Client: The target is a MarR family transcriptional regulator from Methanobrevibacter.

Target sequence: MDSLDFDQVLFRINKLYTENTNSNLKEFNVTRSDMSFLLKLNEMGKVTQKDLAESRNLNNATVTRALERLEKKGFVKRIDDENDKRKRIVLLTSEGKQTINEILKKHESFKKDVFDDFDENELQNLMTLLDRILSKLEN

Starting minibinder: MDRRDSRDSLARDVVNVLFNIFVFILPDLSPSGRKVVRKYYMQYFNADNAEELVSVFRRMRRELQRR

All structures and binding effects discussed here are computed rather than measured.

What do the binder mutations I25L and D28Y do?

Consultant: The mutant ranks better and becomes the baseline. On the binder's first helix, I25 rests against target F115 and L123, whereas leucine meets target M127. Loop position 28 makes no lasting contact either way, so repacking around 25 may be responsible, though the mutations are not tested separately.

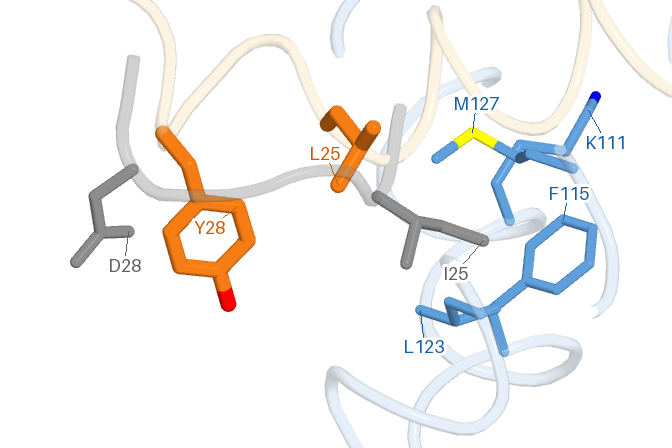
I25L and D28Y near target F115, L123 and M127, with old side chains gray, new ones orange and target residues blue. Each close-up shows one of several predicted models, with close polar atoms joined by dashes; the description keeps to bonds found in a majority of the models.

Client: What about F24W with Y41F?

Consultant: Predicted affinity falls. Tryptophan at first-helix position 24 keeps the same target neighbors, K111, K112, F115 and L123. On the second helix, removing the Y41 hydroxyl costs a hydrogen bond to target H107. Either that loss or the larger ring could matter.

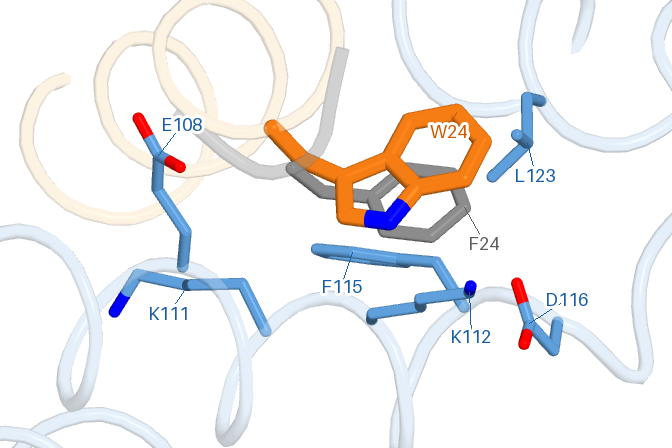
F24W among target K111, K112, F115 and L123.

Client: And I21K?

Consultant: It ranks far worse. Binder I21, on the first helix, nestles among target F115, L126 and M127. With lysine, no reliable complex is predicted, probably because burying a charge in this nonpolar patch is costly.

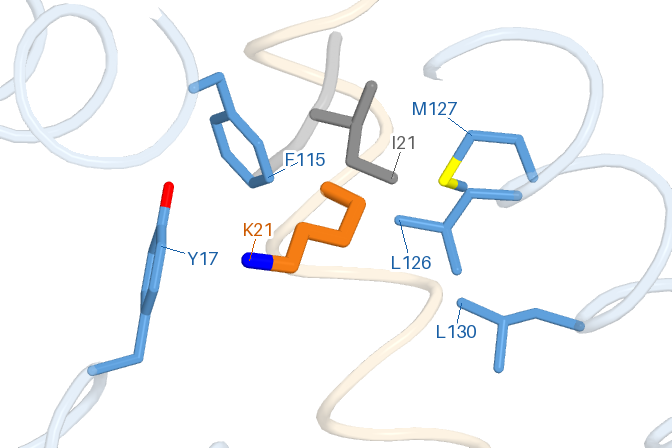
I21K beside target F115, L126 and M127.

Client: How does V54S fare?

Consultant: It is a poorer predicted binder. The third-helix valine touches target L134 and E138. Serine hydrogen-bonds to E138 but leaves L134, suggesting that the polar bond does not repay the lost hydrophobic contact.

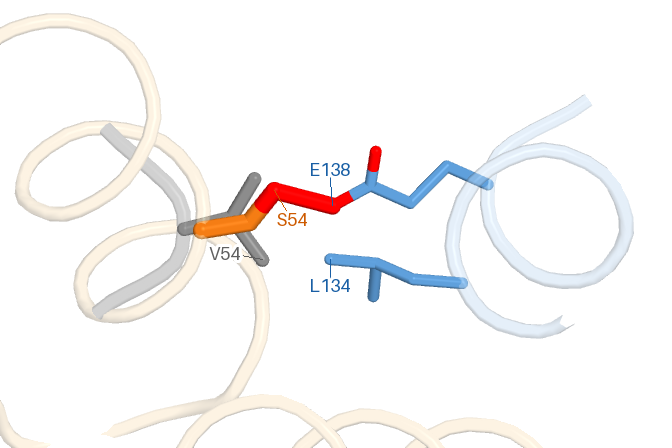
V54S beside target L134 and E138.

Client: What happens with L25F and Y41F?

Consultant: The pair ranks lower. Binder F25 keeps target M127 and adds L123, while F41 trades the hydrogen bond to target H107 for contact with L39. Both mutants containing Y41F lose ground, which hints that the hydroxyl is useful without proving it.

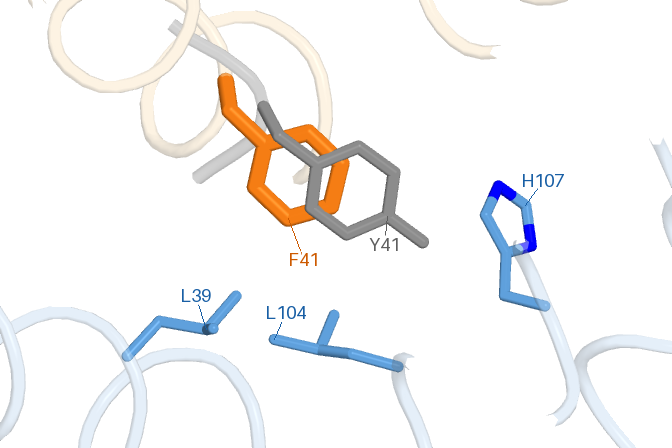
Y41F near target L39, L104 and H107.

Client: Suppose we combine L10Q, N16Q, I21T and R61E?

Consultant: Predicted affinity falls steeply, and the binder has no dependable placement. In the baseline, first-helix L10 contacts target F6, D7 and L137, N16 meets target N14, and third-helix R61 grazes target D131. Making positions 10 and 21 more polar plausibly weakens packing, and E61 might repel the aspartate.

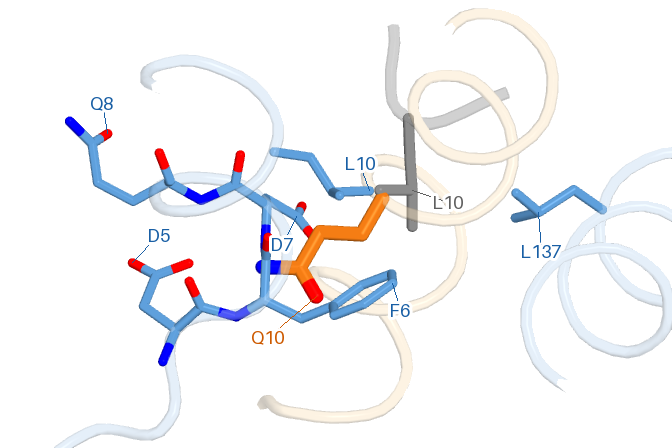
L10Q, laid onto the baseline pose, near target F6, D7 and L137.

Client: And L26Y with F45M?

Consultant: This is predicted to impair binding. Binder loop residue 26 loses its contact with target E108. On the second helix, F45 spans target R32, M35, S36 and L39, while methionine here reaches only L39. Either reduction in packing could contribute.

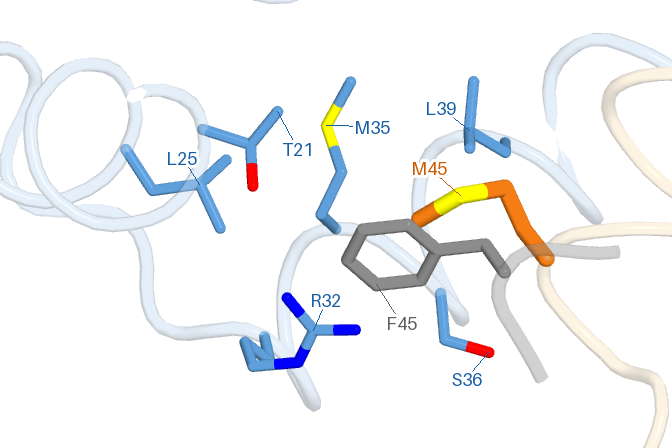
F45M near target R32, M35, S36 and L39.

Client: What of A11L, M42F, F45A and V54L?

Consultant: That mutant ranks far lower, with no trustworthy bound arrangement. In the baseline, first-helix A11 touches target L137 and second-helix M42 touches target L39 and K40. Enlarging 11, 42 and 54 might crowd the interface, while alanine removes the broad ring at 45. Their effects cannot be separated.

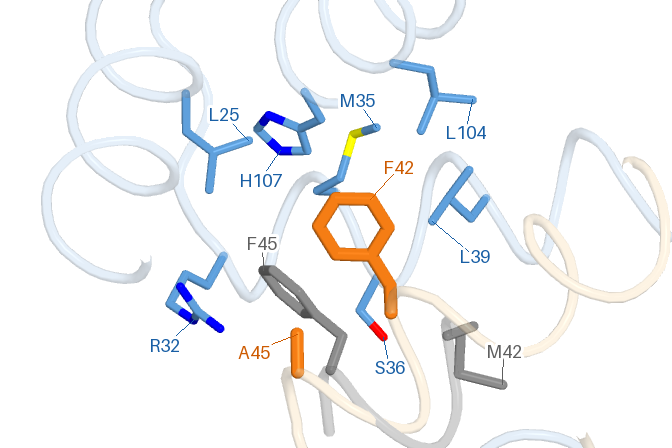
M42F and F45A near target R32, M35, S36 and L39.

Client: How about V15I, N20L, I21K and V54A?

Consultant: It is a much poorer predicted binder, and its position on the target is uncertain. Baseline V15 and V54 both touch target L134, and first-helix N20 makes a hydrogen bond to target K111 that a leucine side chain cannot form. I21K is already damaging alone, so this says little about the others.

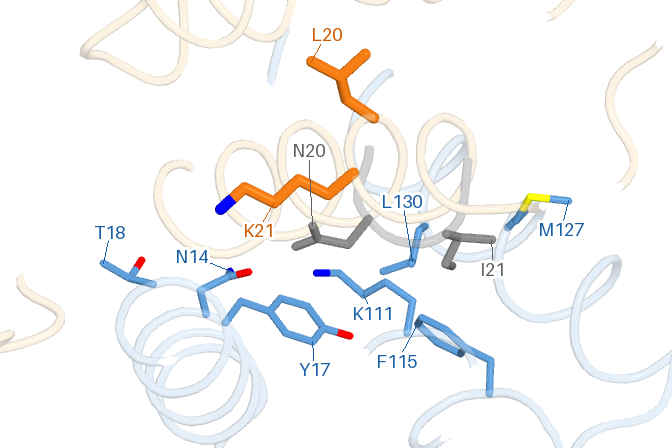
I21K and N20L, laid onto the baseline pose, near target Y17, K111, F115 and M127.

Client: What does V54F do?

Consultant: It ranks far worse. Phenylalanine still contacts target L134 and E138, but nearby binder R58 loses its salt bridge to target D131, its hydrogen bond to S135 and its contact with L134. The ring may displace it. Together with V54S, this suggests that the site prefers a compact nonpolar residue.

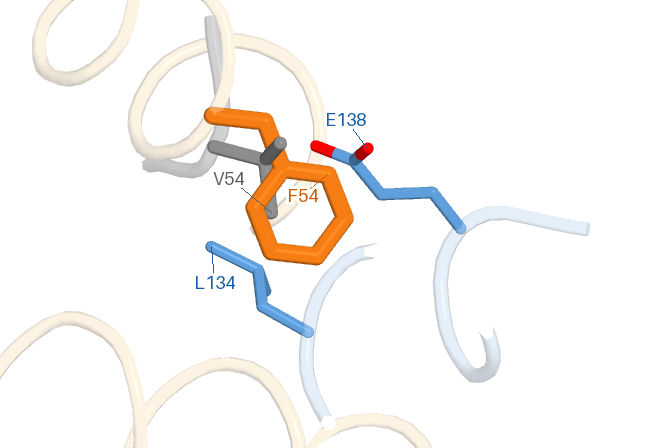
V54F beside target L134 and E138.

Client: And L26Y with R38L?

Consultant: Predicted affinity falls. Binder position 26 again lets go of target E108. On the second helix, R38 only brushes target L104 and E108, and leucine finds no stable partner. Either loss might contribute.

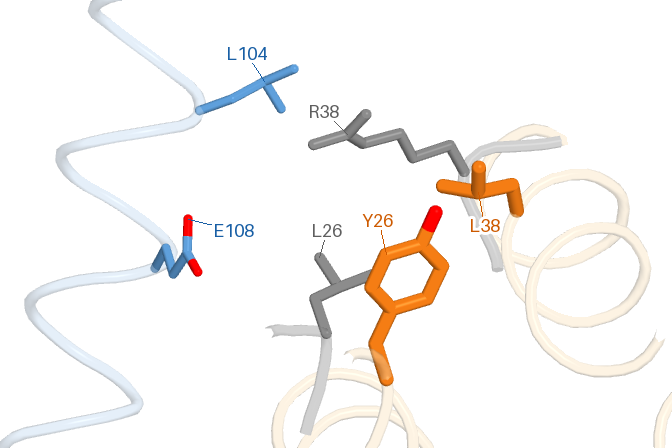
R38L and L26Y near target L104 and E108.

Client: What about F24Y?

Consultant: Predicted affinity rises, and this mutant is the new baseline. The ring keeps its place against target K111, K112, F115 and L123, and tyrosine adds a hydrogen bond to target D116. The likely benefit is that its hydroxyl reaches a polar partner without sacrificing packing.

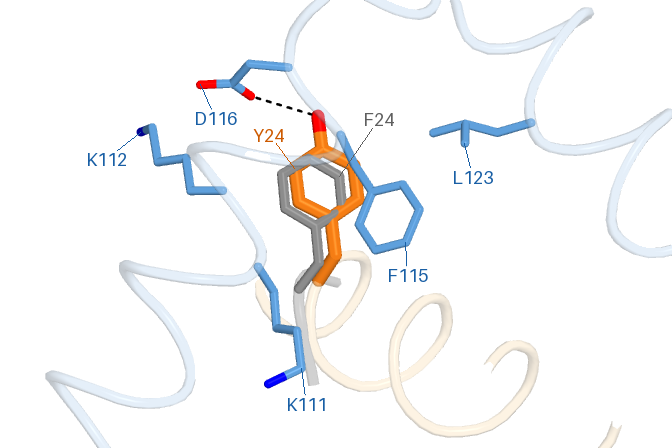
F24Y among target K111, K112, F115, D116 and L123.

Client: How do D13N, N16S, I21T and M42E fare together?

Consultant: They rank far lower. First-helix N13 preserves the hydrogen bonds to target N14, which S16 scarcely reaches. Binder T21 keeps target M127 but loses F115 and L126, and E42 stays on target L39, close to the like-charged E43. The hydrogen bonds from binder Y24 and Y41 also vanish. Given the sensitivity of position 21, I21T is a plausible main cause.

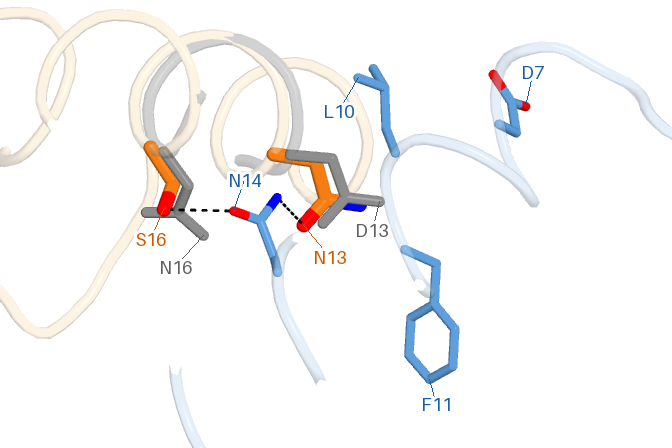
D13N and N16S near target L10 and N14.

Client: What about L10W, L18N, F57N and R58T?

Consultant: They are predicted to impair binding severely. Binder W10 keeps its neighbors and adds target I133 and a hydrogen bond to D7, but first-helix position 18 loses target M127. On the third helix, N57 swaps packing against target L134 for a hydrogen bond to D131, and T58 gives up salt bridges to target D131 and E138. The new bonds apparently cannot offset these losses.

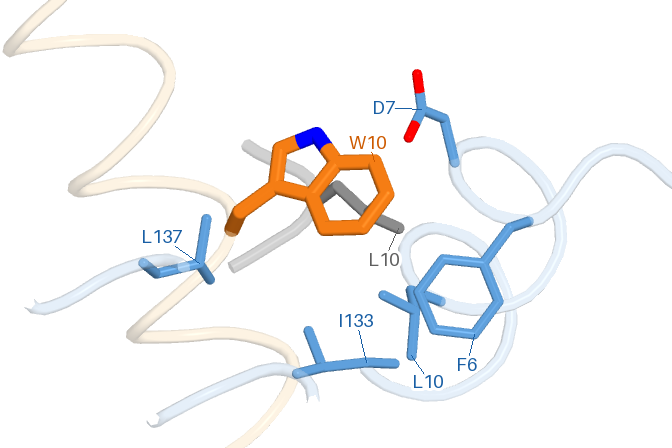
L10W near target F6, D7, I133 and L137.

Client: And L18T alone?

Consultant: Predicted affinity falls sharply. Leucine lies against target M127 and L130, whereas threonine just skims L130. A shorter, more polar side chain seems unable to fill this hydrophobic site, which may also apply to L18N.

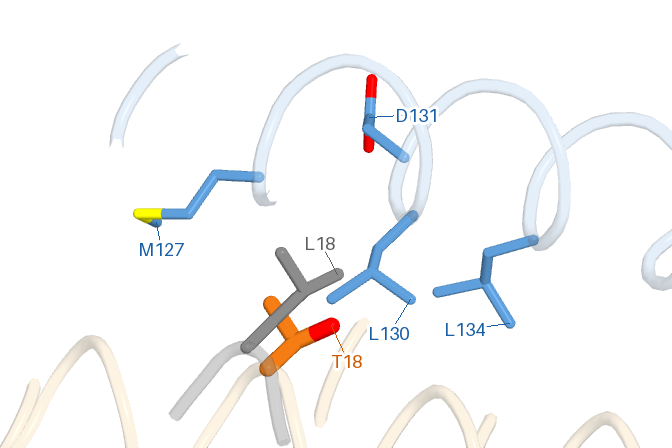
L18T beside target M127 and L130.

Client: What happens with D13N, R38L, M42E and F45M?

Consultant: This is a better predicted binder and becomes the baseline. Binder N13 retains the bonds to target N14. Position 38 exchanges a salt bridge with target E108 for packing against L104, and M45 holds target R32 and M35 but releases L39. Binder E42 keeps the L39 contact while adding a hydrogen bond to target S36 and a salt bridge to target R56, which binder N46 now also bonds.

That polar network may explain the gain, but no mutation is isolated. Each also appears in a mutant that ranks worse, so a combination is a poor guide to its individual members.

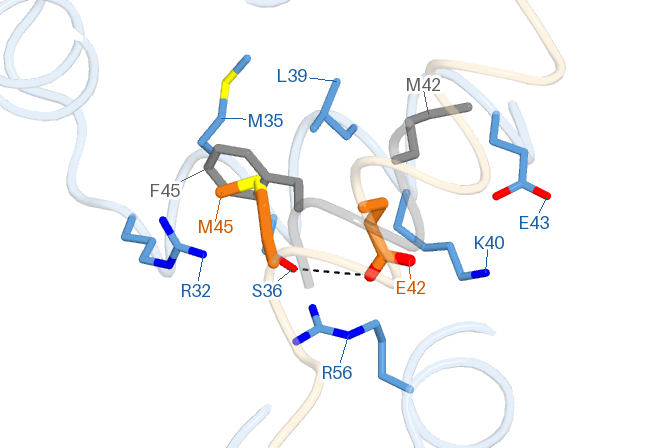
F45M and M42E near target R32, M35, S36, L39 and R56.

Client: What does L38N do?

Consultant: It ranks about the same, so the baseline keeps leucine. The side chain's contact shifts from target L104 to target L39, suggesting that this position tolerates different chemistry.

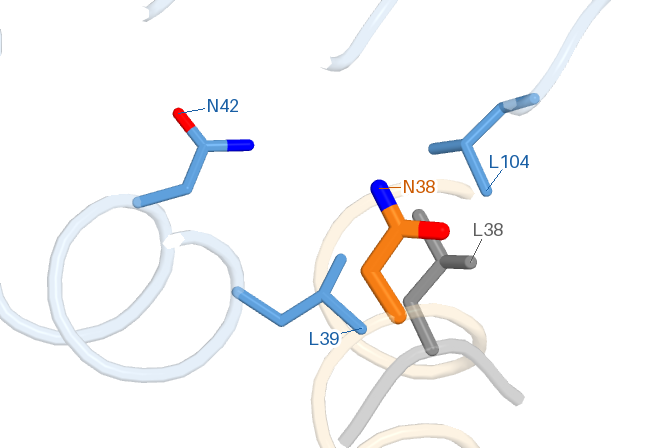
L38N near target L39, N42 and L104.

Client: And A11I, L26Y, K39R and F57Y?

Consultant: The mutant ranks higher and takes over as the baseline. Binder I11 extends alanine's contact with target L137 to L134 and E138. Where F57 only grazes target D131 and L134, tyrosine meets M127 and hydrogen-bonds to D131. Second-helix R39 stays against target E43, and position 26 again loses target E108. Positions 11 and 57 look the likeliest contributors, though neither is tested alone.

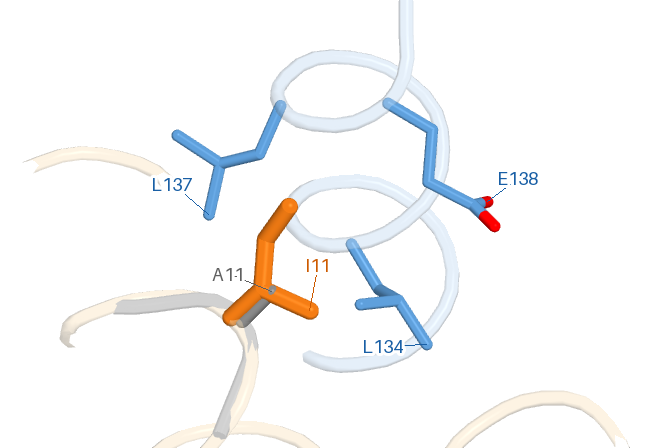
A11I beside target L134, L137 and E138.

Client: How about L10M, V14S, N16D and Y24F?

Consultant: It ranks far worse, and no convincing complex emerges. In the baseline, L10 contacts target F6, D7 and L137, first-helix V14 contacts target F6 and L130, and N16 hardly reaches target N14. Serine puts a polar group in a nonpolar site, and Y24F removes the hydroxyl that bonds to target D116. Both may contribute.

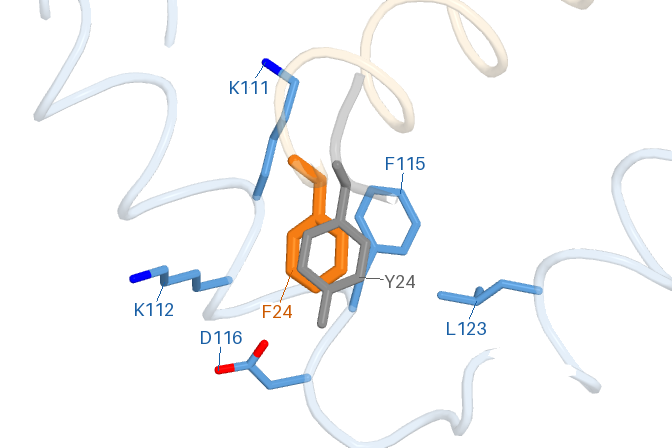
Y24F, laid onto the baseline pose, near target F115, D116 and L123.

Client: Which design is best overall?

Consultant: The current baseline, which carries A11I, D13N, F24Y, I25L, L26Y, D28Y, R38L, K39R, M42E, F45M and F57Y. It ranks far better than the start, and its interface is predicted with confidence.

Final sequence: MDRRDSRDSLIRNVVNVLFNIFVYLYPYLSPSGRKVVLRYYEQYMNADNAEELVSVYRRMRRELQRR

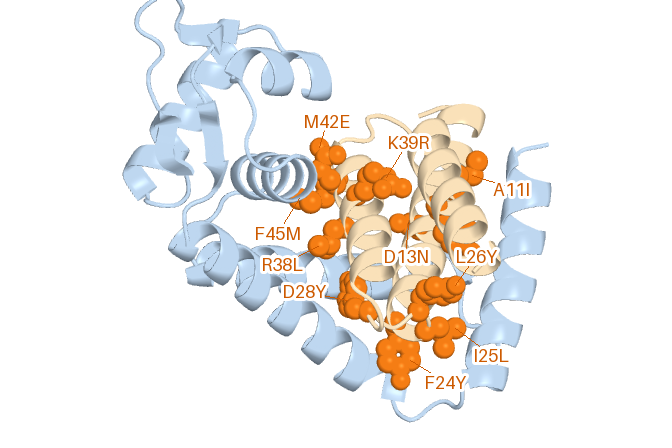
The final complex, with the target pale blue, the binder pale orange and side chains that differ from the start as orange spheres.

Client: What does this target want from a binder?

Consultant: The predictions favor a hydrophobic face on the first helix. The clearest cases are binder L18 and I21, covering target F115, L126, M127 and L130, with binder L10, I11 and V14 extending the surface toward target F6 and L137. At its edge they favor tyrosines that both pack and reach an aspartate: Y24 with target D116 and, less certainly, Y57 with target D131.

On the second helix, the evidence comes from combinations and favors Y41 bonding to target H107, with E42 and N46 engaging the polar patch of target S36, K40 and R56. Binder position 38 appears permissive. On the third helix, the predictions favor a compact V54 against target L134, leaving room for binder R58 to reach the target's acidic residues.

They argue against a charge at 21, short polar residues at 18 or 21, a bulky ring at 54, and hydrogen bonds gained at the expense of hydrophobic packing.